Edits to a minibinder against an Inhibitor I9 domain-containing protein

The target is an Inhibitor I9 domain-containing protein from Malpighiales.

Target sequence: MAESVPSTADSSSTASVQIVYTERTQDEEPEAYHIRTLASVLGSEDAAKEALLYSYKAAASGFSAKLTPQQVEQISKLPGVLQVVPSKKLQLHTGPGIGRLH

Starting binder sequence: SEEEMEKFFEKAMEELEKIINNPDPSIETLEIAIRMAERLMKILYREIKKYKEKLKRNPSEEARERLLENIEMDFHFEELKDELEKRLERKRNQ

Predicted structure:
């Protein structure tokens, strides 16, 4: 029962949705590879599964996940990670307006 | 040609927007939208492969940027297709 001082992260270290582009693996299911990659930064597969939003496998390999800026820095250095970019919302899905991809 | 592909993309995007913005599309409409998304993703697959080959032969920032744009677009269509499939499943269970 120690009174823990809350670790104060400022709002700039809050997790946000990131798109992580990766090399394609031939010998592993794409989602398993993405979970393993994410787990190496988050510390466990359970944390990775909670943070993972989408696992992309069609024409290119990658995933979207909630990552803090520190985690973005860490994952960008991993072998097999090609790029990390912030997620944009699909504009096709906005209500009365017309959305466009760019 | 490149112009024909761009015009096809624009038309397909407009049709998908109409379907996504429809609050209660029919099962047939959802099935058509899913097939359209699949066709767009096949085109993007070819473009991604093309730019990967270009980068192997002649690295350039322009080719890299186009490759990344095509990948991002393919990711968006993959998510859109998943949303359409979820809507279809919900409608079939009504």
């Amino acid at each position: 029962m120690a009174e823990s001082v809350p670790s104060t992260a400022d709002s700039s270290s809050t997790a946000s949705v990131q798109i992580v582009y990766t090399e394609r693996t031939q010998d592993e299911e794409p989602e398993a590879y993405h979970i393993r990659t994410l787990a190496s930064v988050l510390g466990s597969e359970d944390a990775a599964k909670e943070a993972l939003l989408y696992s992309y496998k069609a024409a290119a390999s990658g995933f979207s996940a909630k990552l803090t800026p520190q985690q973005v820095e860490q994952i960008s250095k991993l072998p097999g990670v090609l790029q990390v970019v912030p997620s944009k919302k699909l504009q096709l899905h906005t209500g009365p307006g017309i959305g466009r991809l760019h | 040609s490149e112009e024909e592909m761009e015009k096809f993309f624009e038309k397909a995007m407009e049709e998908l927007e109409k379907i996504i913005n429809n609050p209660d599309p029919s099962i047939e409409t959802l099935e058509i939208a899913i097939r359209m998304a699949e066709r767009l993703m096949k085109i993007l697959y070819r473009e991604i492969k093309k730019y990967k080959e270009k980068l192997k032969r002649n690295p350039s920032e322009e080719a890299r940027e186009r490759l990344l744009e095509n990948i991002e677009m393919d990711f968006h269509f993959e998510e859109l297709k998943d949303e359409l499939e979820k809507r279809l499943e919900r409608k079939r269970n009504q």

All structures and changes in binding described here are computed predictions, and none is measured.

The first variant, p.Phe75Leu + p.His76Asn, is predicted to bind far more weakly than the starting design, which remains the incumbent. Phe75, on the binder's third helix, lies against target Ile19, Tyr21, Tyr56, Ala60, Ser61 and Gly62, while binder His76 has no stable partner. The variant cannot be placed reliably on the target. Leucine may be a poor fit for the patch that the flat ring covers, though the two edits are not separated.

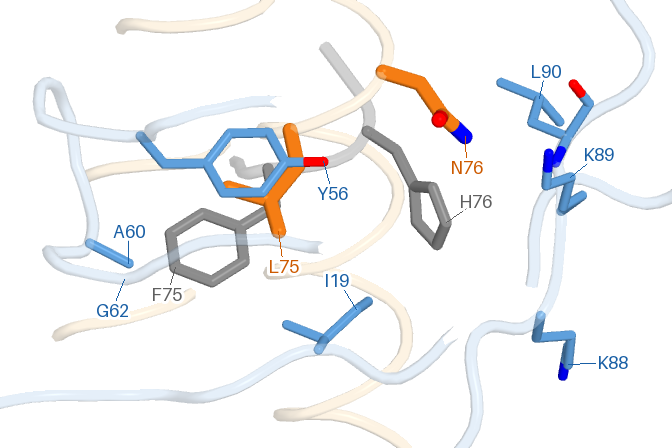
Close-up of p.Phe75Leu + p.His76Asn, with old side chains in gray, new ones in orange, and target residues including Ile19, Tyr56 and Ala60 in blue. The close-ups each come from a single predicted structure, whose polar contacts are dashed; the text counts only contacts that most of the models share.

With p.Leu80Phe, predicted affinity is essentially unchanged, and the edit is not kept. The binder shifts, but neither leucine nor the larger phenylalanine at this third-helix position makes lasting contact with the target.

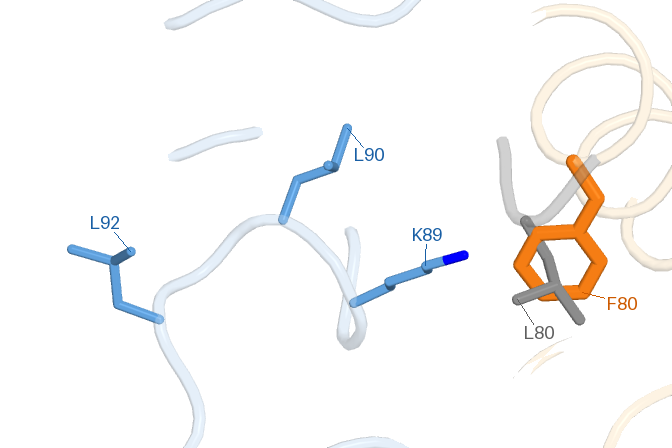
The p.Leu80Phe edit with target Lys89, Leu90 and Leu92.

The pair p.Glu17Asp + p.Phe75Asp ranks far lower and is dropped. Binder Glu17, on the first helix, has no regular contact to lose, and the variant has no dependable bound arrangement. The likelier cause is binder Asp75, which brings a charge that prefers water to the largely nonpolar patch under the ring, but neither edit is tried alone.

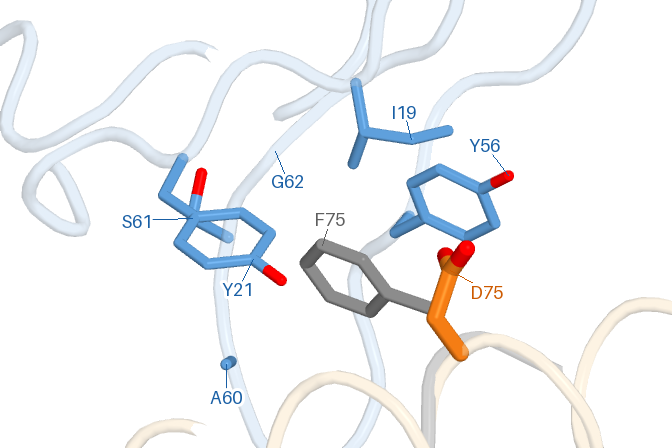
The p.Phe75Asp edit laid onto the earlier design's pose, with target Ile19, Tyr21, Tyr56 and Ala60 to Gly62.

Next, p.Tyr45Trp + p.Leu68Phe ranks about level with the incumbent, which stays. On the binder's second helix, Trp45 rests on target Ala59 as the tyrosine does. On the third, Phe68 keeps leucine's contact with target Tyr21, adds a backbone hydrogen bond to it and reaches target Gln83. Binder Glu72 also meets target Ile19, while binder Phe75 leaves target Ser61. The added contacts bring no net predicted benefit.

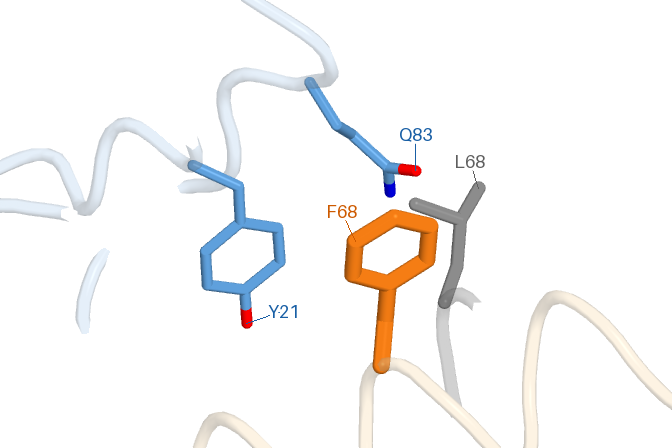
The p.Leu68Phe edit beside target Tyr21 and Gln83.

Variant p.Glu72Val + p.Phe75Val is predicted to bind about as tightly as the incumbent and is not adopted. Binder Val75 holds only target Ile19 and Tyr56, while Val72, on the same helix, trades glutamate's glancing touch on target Tyr21 for packing against target Lys89. As the binder moves, its Lys52 meets target Tyr21 and its Leu68 switches to target Gln83 and Val85, though some contacts with target Ala59 and Ala60 go. This rearrangement may compensate for the missing ring.

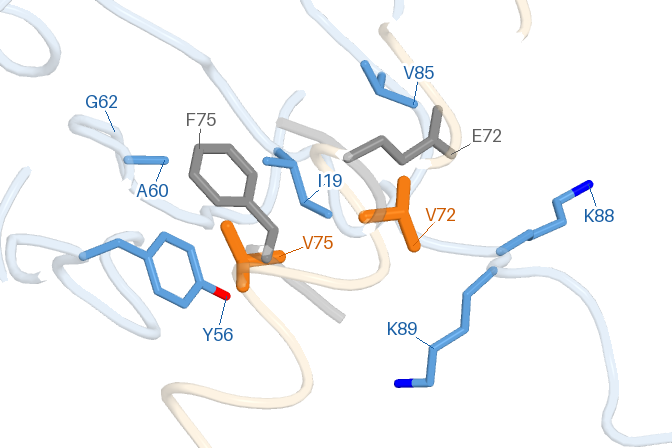
The edits p.Glu72Val + p.Phe75Val among target residues including Ile19, Tyr56 and Lys89.

The edit p.Glu78Lys makes predicted affinity fall steeply and is discarded. Glu78, on the binder's third helix, sits against target Tyr56 and Ala58 and hydrogen-bonds to the backbone of Lys57, in a target loop. With lysine, no convincing complex emerges. A carboxylate can accept a hydrogen bond from a backbone amide and lysine's ammonium group cannot, which may explain the loss.

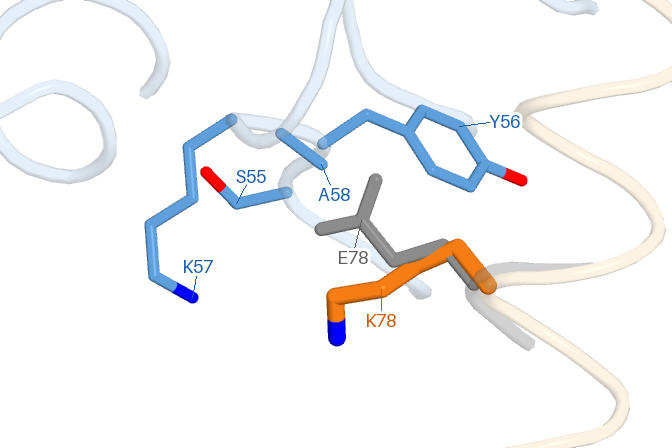
The p.Glu78Lys edit superimposed on the earlier design's pose, with target Ser55 to Ala58.

Variant p.Asn21Lys shows little difference in predicted binding and is left out. This position on the binder's first helix has no consistent target contact before or after, although the pose moves.

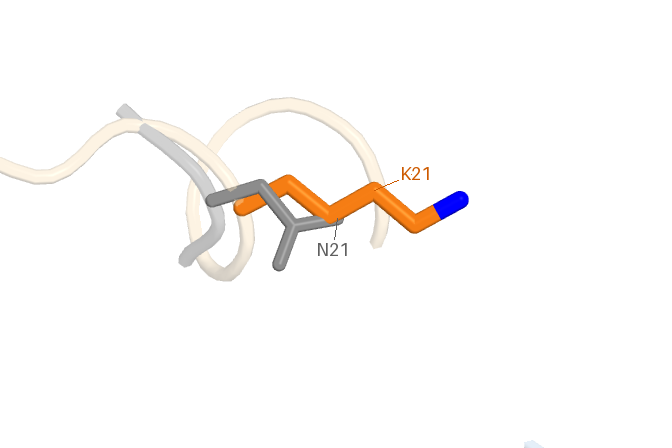
The p.Asn21Lys edit, with the old binder laid onto the new pose and no target residue near enough to draw.

On its own, p.Glu78Asp is predicted to impair binding, so the incumbent stands. Binder Asp78 hydrogen-bonds to target Tyr54 and the backbone of target Lys57 and Ala58, and lies against target Tyr54 and Tyr56. Binder Glu6 and Asp74 also gain partners, so the contacts alone do not explain the decline. Perhaps the shorter side chain reaches the loop only by drawing the helix into a poorer position.

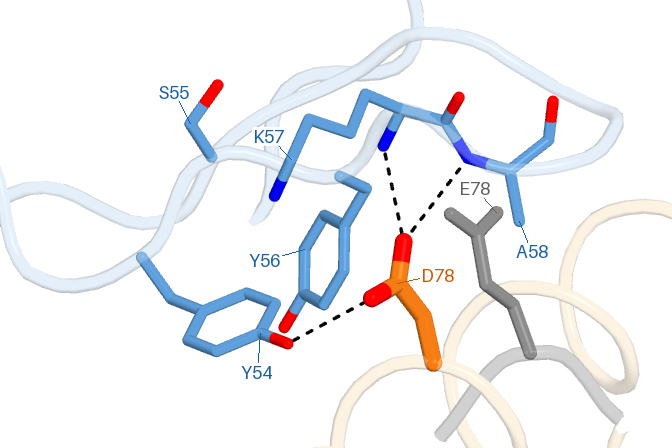
The p.Glu78Asp edit alongside target Tyr54 to Ala58.

Combining p.Glu78Val + p.Leu80Ile is predicted to diminish binding greatly, and neither edit is kept. Binder Val78 touches target Tyr54 and Tyr56, but its side chain cannot bond to the loop backbone. New contacts from binder Ile80 to target Leu92 and binder Glu17 to target His93 do not compensate. Taken together, the variants at binder position 78 suggest that both glutamate's carboxylate and its reach matter.

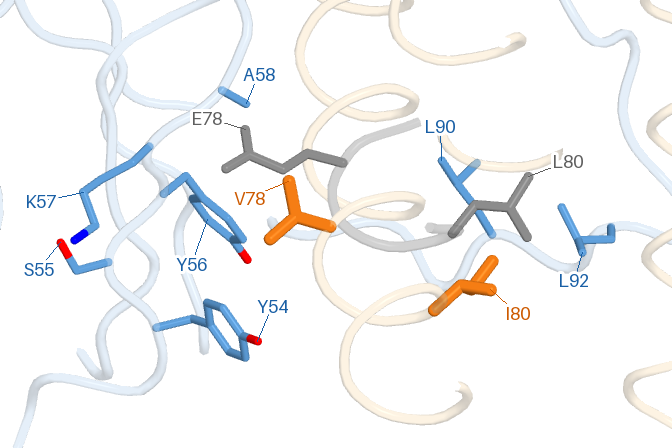
The edits p.Glu78Val + p.Leu80Ile with target Tyr54 to Ala58, Leu90 and Leu92.

With p.Met41Trp, the design ranks much lower and is set aside. Met41, on the binder's second helix, only grazes target Ala58, whereas tryptophan presses against it. The binder shifts, and its Asp74 loses a hydrogen bond to the backbone of target Ala59. The bulky indole may wedge the binder away from this loop.

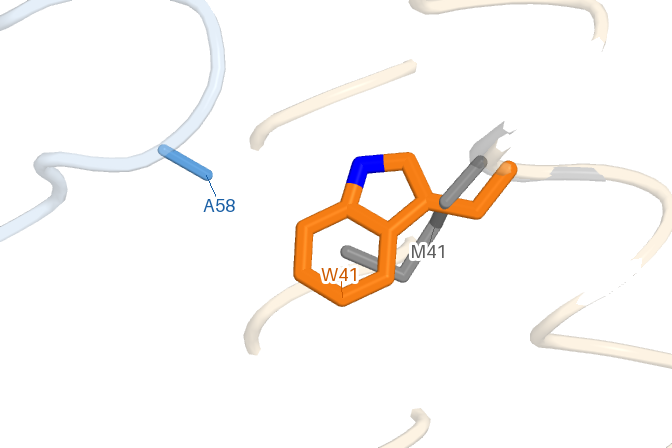
The p.Met41Trp edit near target Ala58, with the old binder laid onto the new pose.

For p.Asn21Met, predicted affinity holds roughly steady, and the incumbent is unchanged. Like lysine before it, methionine finds no lasting partner on the target, suggesting that this binder position has little say in the interface.

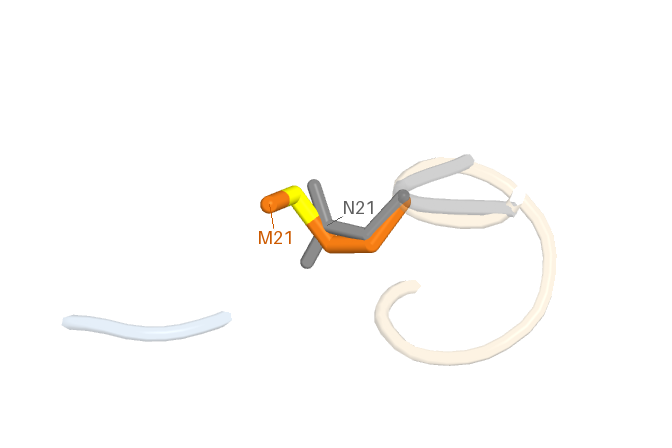
The p.Asn21Met edit, with the old binder overlaid on the new pose and no target residue within drawing range.

The pair p.Glu17Asn + p.Ile71Leu is predicted to bind more weakly and is dropped. Binder position 17 stays out of regular contact. Ile71, on the binder's third helix, spans target Tyr21 and Ala60, but leucine holds only Tyr21, and binder Phe75 loses target Ser61. Leucine branches farther from the backbone, which may fit less well, though its effect is not isolated.

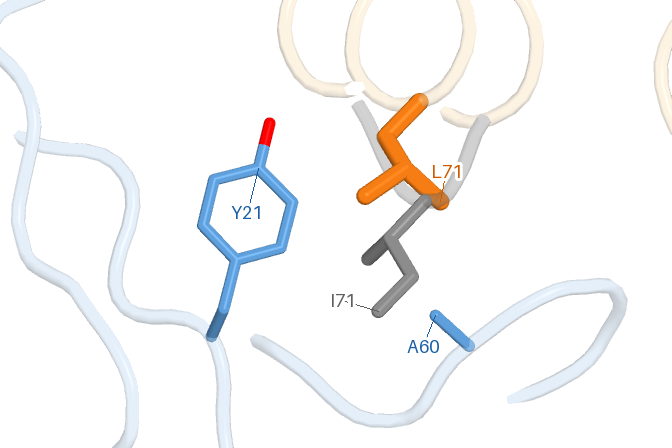
The p.Ile71Leu edit with target Tyr21 and Ala60.

The edit p.Tyr45Ala is predicted to improve binding, and this variant becomes the incumbent. Binder Tyr45 leans on target Ala59, which alanine only brushes. In the adjusted pose, binder Asp82 gains a hydrogen bond to target Tyr54 and binder Glu6 meets target Ile98. Tryptophan is tolerated here in the earlier pair, but removing bulk may let the binder settle more favorably.

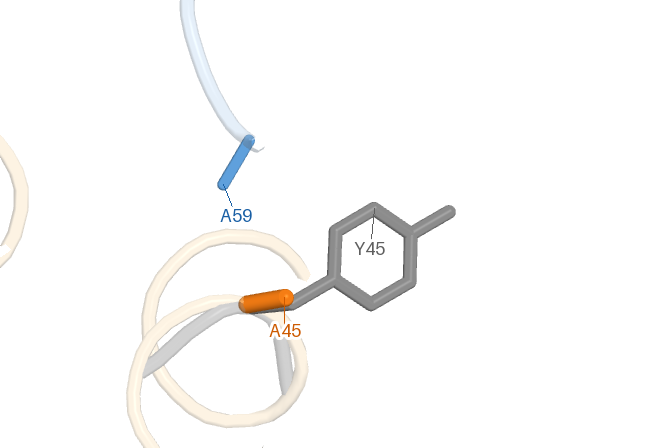
The p.Tyr45Ala edit near target Ala59, with the old binder laid onto the new pose.

Variant p.Lys50Glu + p.Asn70Gln ranks lower than the new incumbent and is rejected. Binder position 50, on the second helix, has no settled target contact in either form. On the third helix, Gln70 lacks asparagine's faint touch on target Leu101. Binder Glu6 loses target Ile98, while binder Glu79 gains packing against target Tyr56. These small exchanges give no clear explanation.

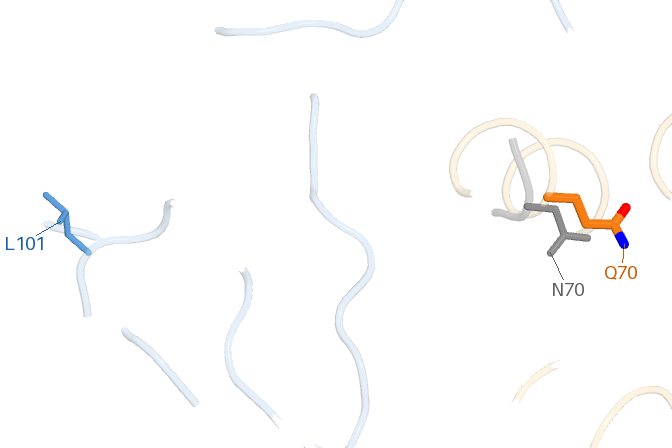
The p.Asn70Gln edit with target Leu101.

With p.Met36Arg + p.Ile71Val, predicted affinity rises, and both edits join Ala45 in the incumbent. Binder position 36, on the second helix, engages no target residue consistently. Binder Val71 keeps target Tyr21 and Ala60, and binder Glu79 gains packing against target Tyr56, while binder Glu6 and Phe9 leave target Ile98. Valine retains isoleucine's branching near the backbone with less bulk, which may suit the site, but either edit could be responsible.

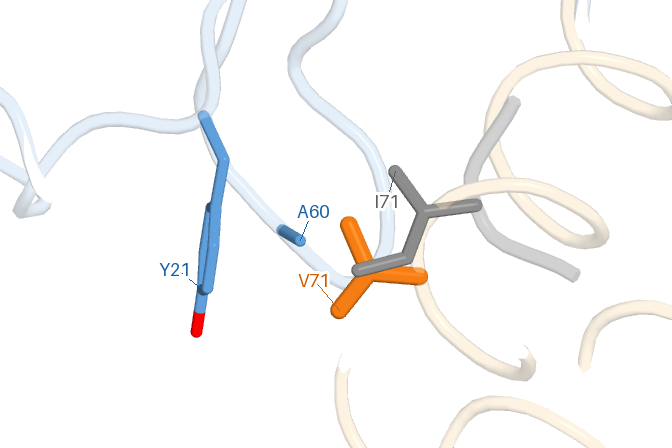
The p.Ile71Val edit with target Tyr21 and Ala60.

The pair p.Glu17Tyr + p.Phe75Leu is predicted to impair binding severely and is discarded. In the incumbent, binder Glu17 rests on target Leu92 and binder Phe75 covers target Ile19, Tyr56 and Ala60 to Gly62. The variant finds no trustworthy placement. Leucine again appears a poor substitute for the ring, although here too it comes with another edit.

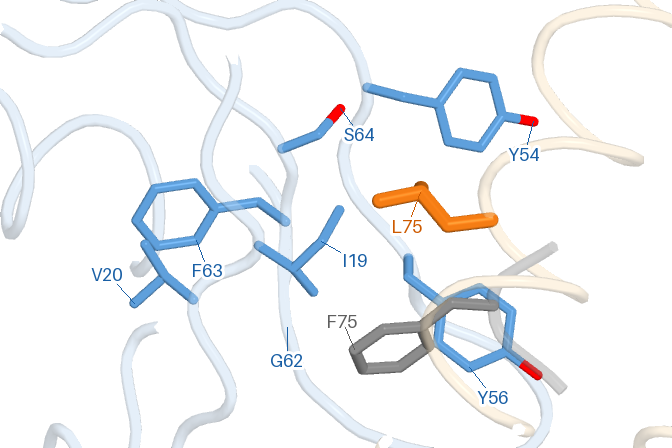
The p.Phe75Leu edit among target residues including Ile19, Tyr56 and Gly62.

Variant p.Asp74Arg + p.Leu80Ile ranks far lower, leaving the incumbent in place. Asp74, on the binder's third helix, hydrogen-bonds to the backbone of target Ala59, while binder Leu80 has no stable partner. The variant's placement is uncertain. Long, positively charged arginine may crowd the loop, though a cost from binder Ile80 cannot be excluded.

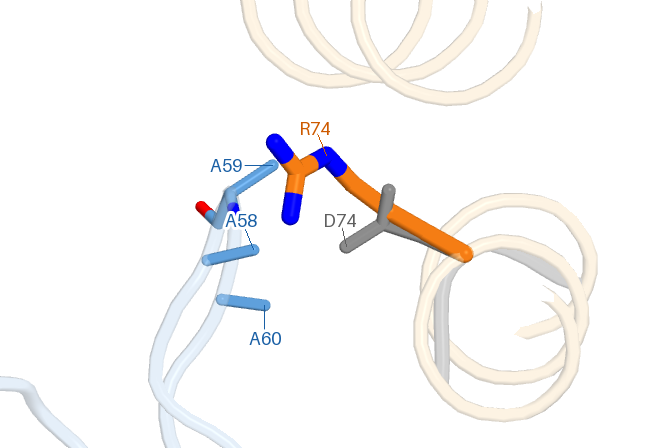
The p.Asp74Arg edit laid onto the earlier design's pose, with target Ala58 to Ala60.

Together, p.Leu68Met + p.Asp74Ser are predicted to boost binding, and both are kept. Before the edits, binder Leu68 contacts only target Gln83, whereas flexible methionine spreads across target Ile19, Tyr21, Gln83 and Val85. Binder Ser74 gives up aspartate's hydrogen bond and just skims target Ala59 and Ala60, while binder Ala45 settles onto target Ala59. Broader packing and less bulk beside the loop may both contribute.

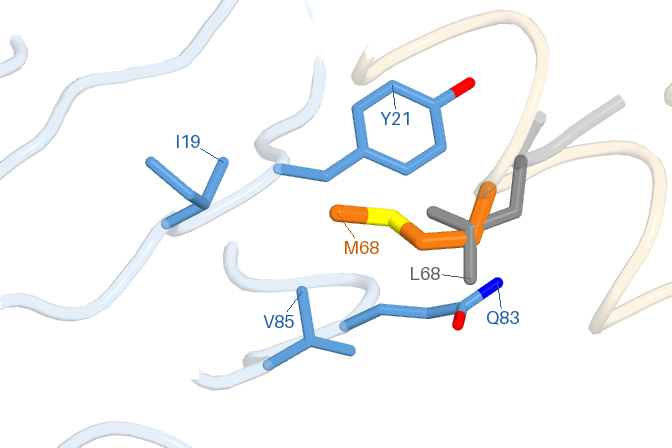
The p.Leu68Met edit with target Ile19, Tyr21, Gln83 and Val85.

The best design carries p.Met36Arg + p.Tyr45Ala + p.Leu68Met + p.Ile71Val + p.Asp74Ser. It ranks far higher than the start, and its interface is predicted with confidence.

Final binder sequence: SEEEMEKFFEKAMEELEKIINNPDPSIETLEIAIRRAERLMKILAREIKKYKEKLKRNPSEEARERLMENVEMSFHFEELKDELEKRLERKRNQ

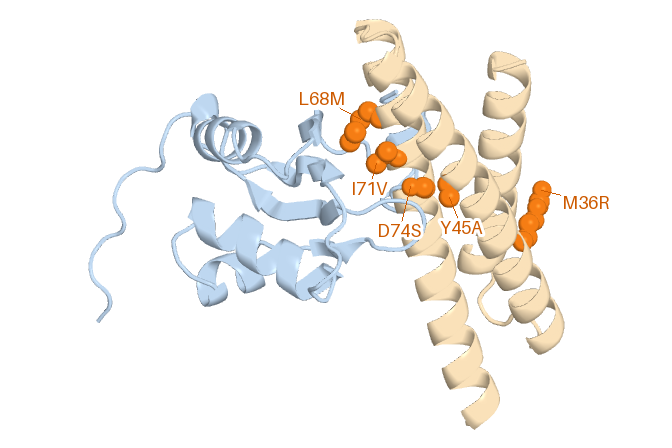
The final complex, with the target pale blue, the binder pale orange and side chains that differ from the start as orange spheres.

The predictions favor a binder whose third helix lays nonpolar side chains across the target's strands and adjoining loop. Binder Met68 covers target Ile19, Tyr21, Gln83 and Val85, beta-branched Val71 spans target Tyr21 and Ala60, and Phe75 covers target Ile19, Tyr56 and Ala60 to Gly62. Farther along, the binder's acidic residues supply hydrogen bonds: Glu78 to the backbone of target Lys57 and Ala58, Glu79 to target Tyr56, and Asp82 to target Tyr54. Of these three, only Glu78 is varied, and every variant replacing it ranks lower.

Beside target Ala58 to Ala60, the predictions favor small binder residues such as Ala45 and, in company with Met68, Ser74. They disfavor tryptophan at binder position 41 and, on the evidence of paired edits, arginine at 74, leucine at 71, and leucine or aspartate at 75, where valine is tolerated alongside Val72.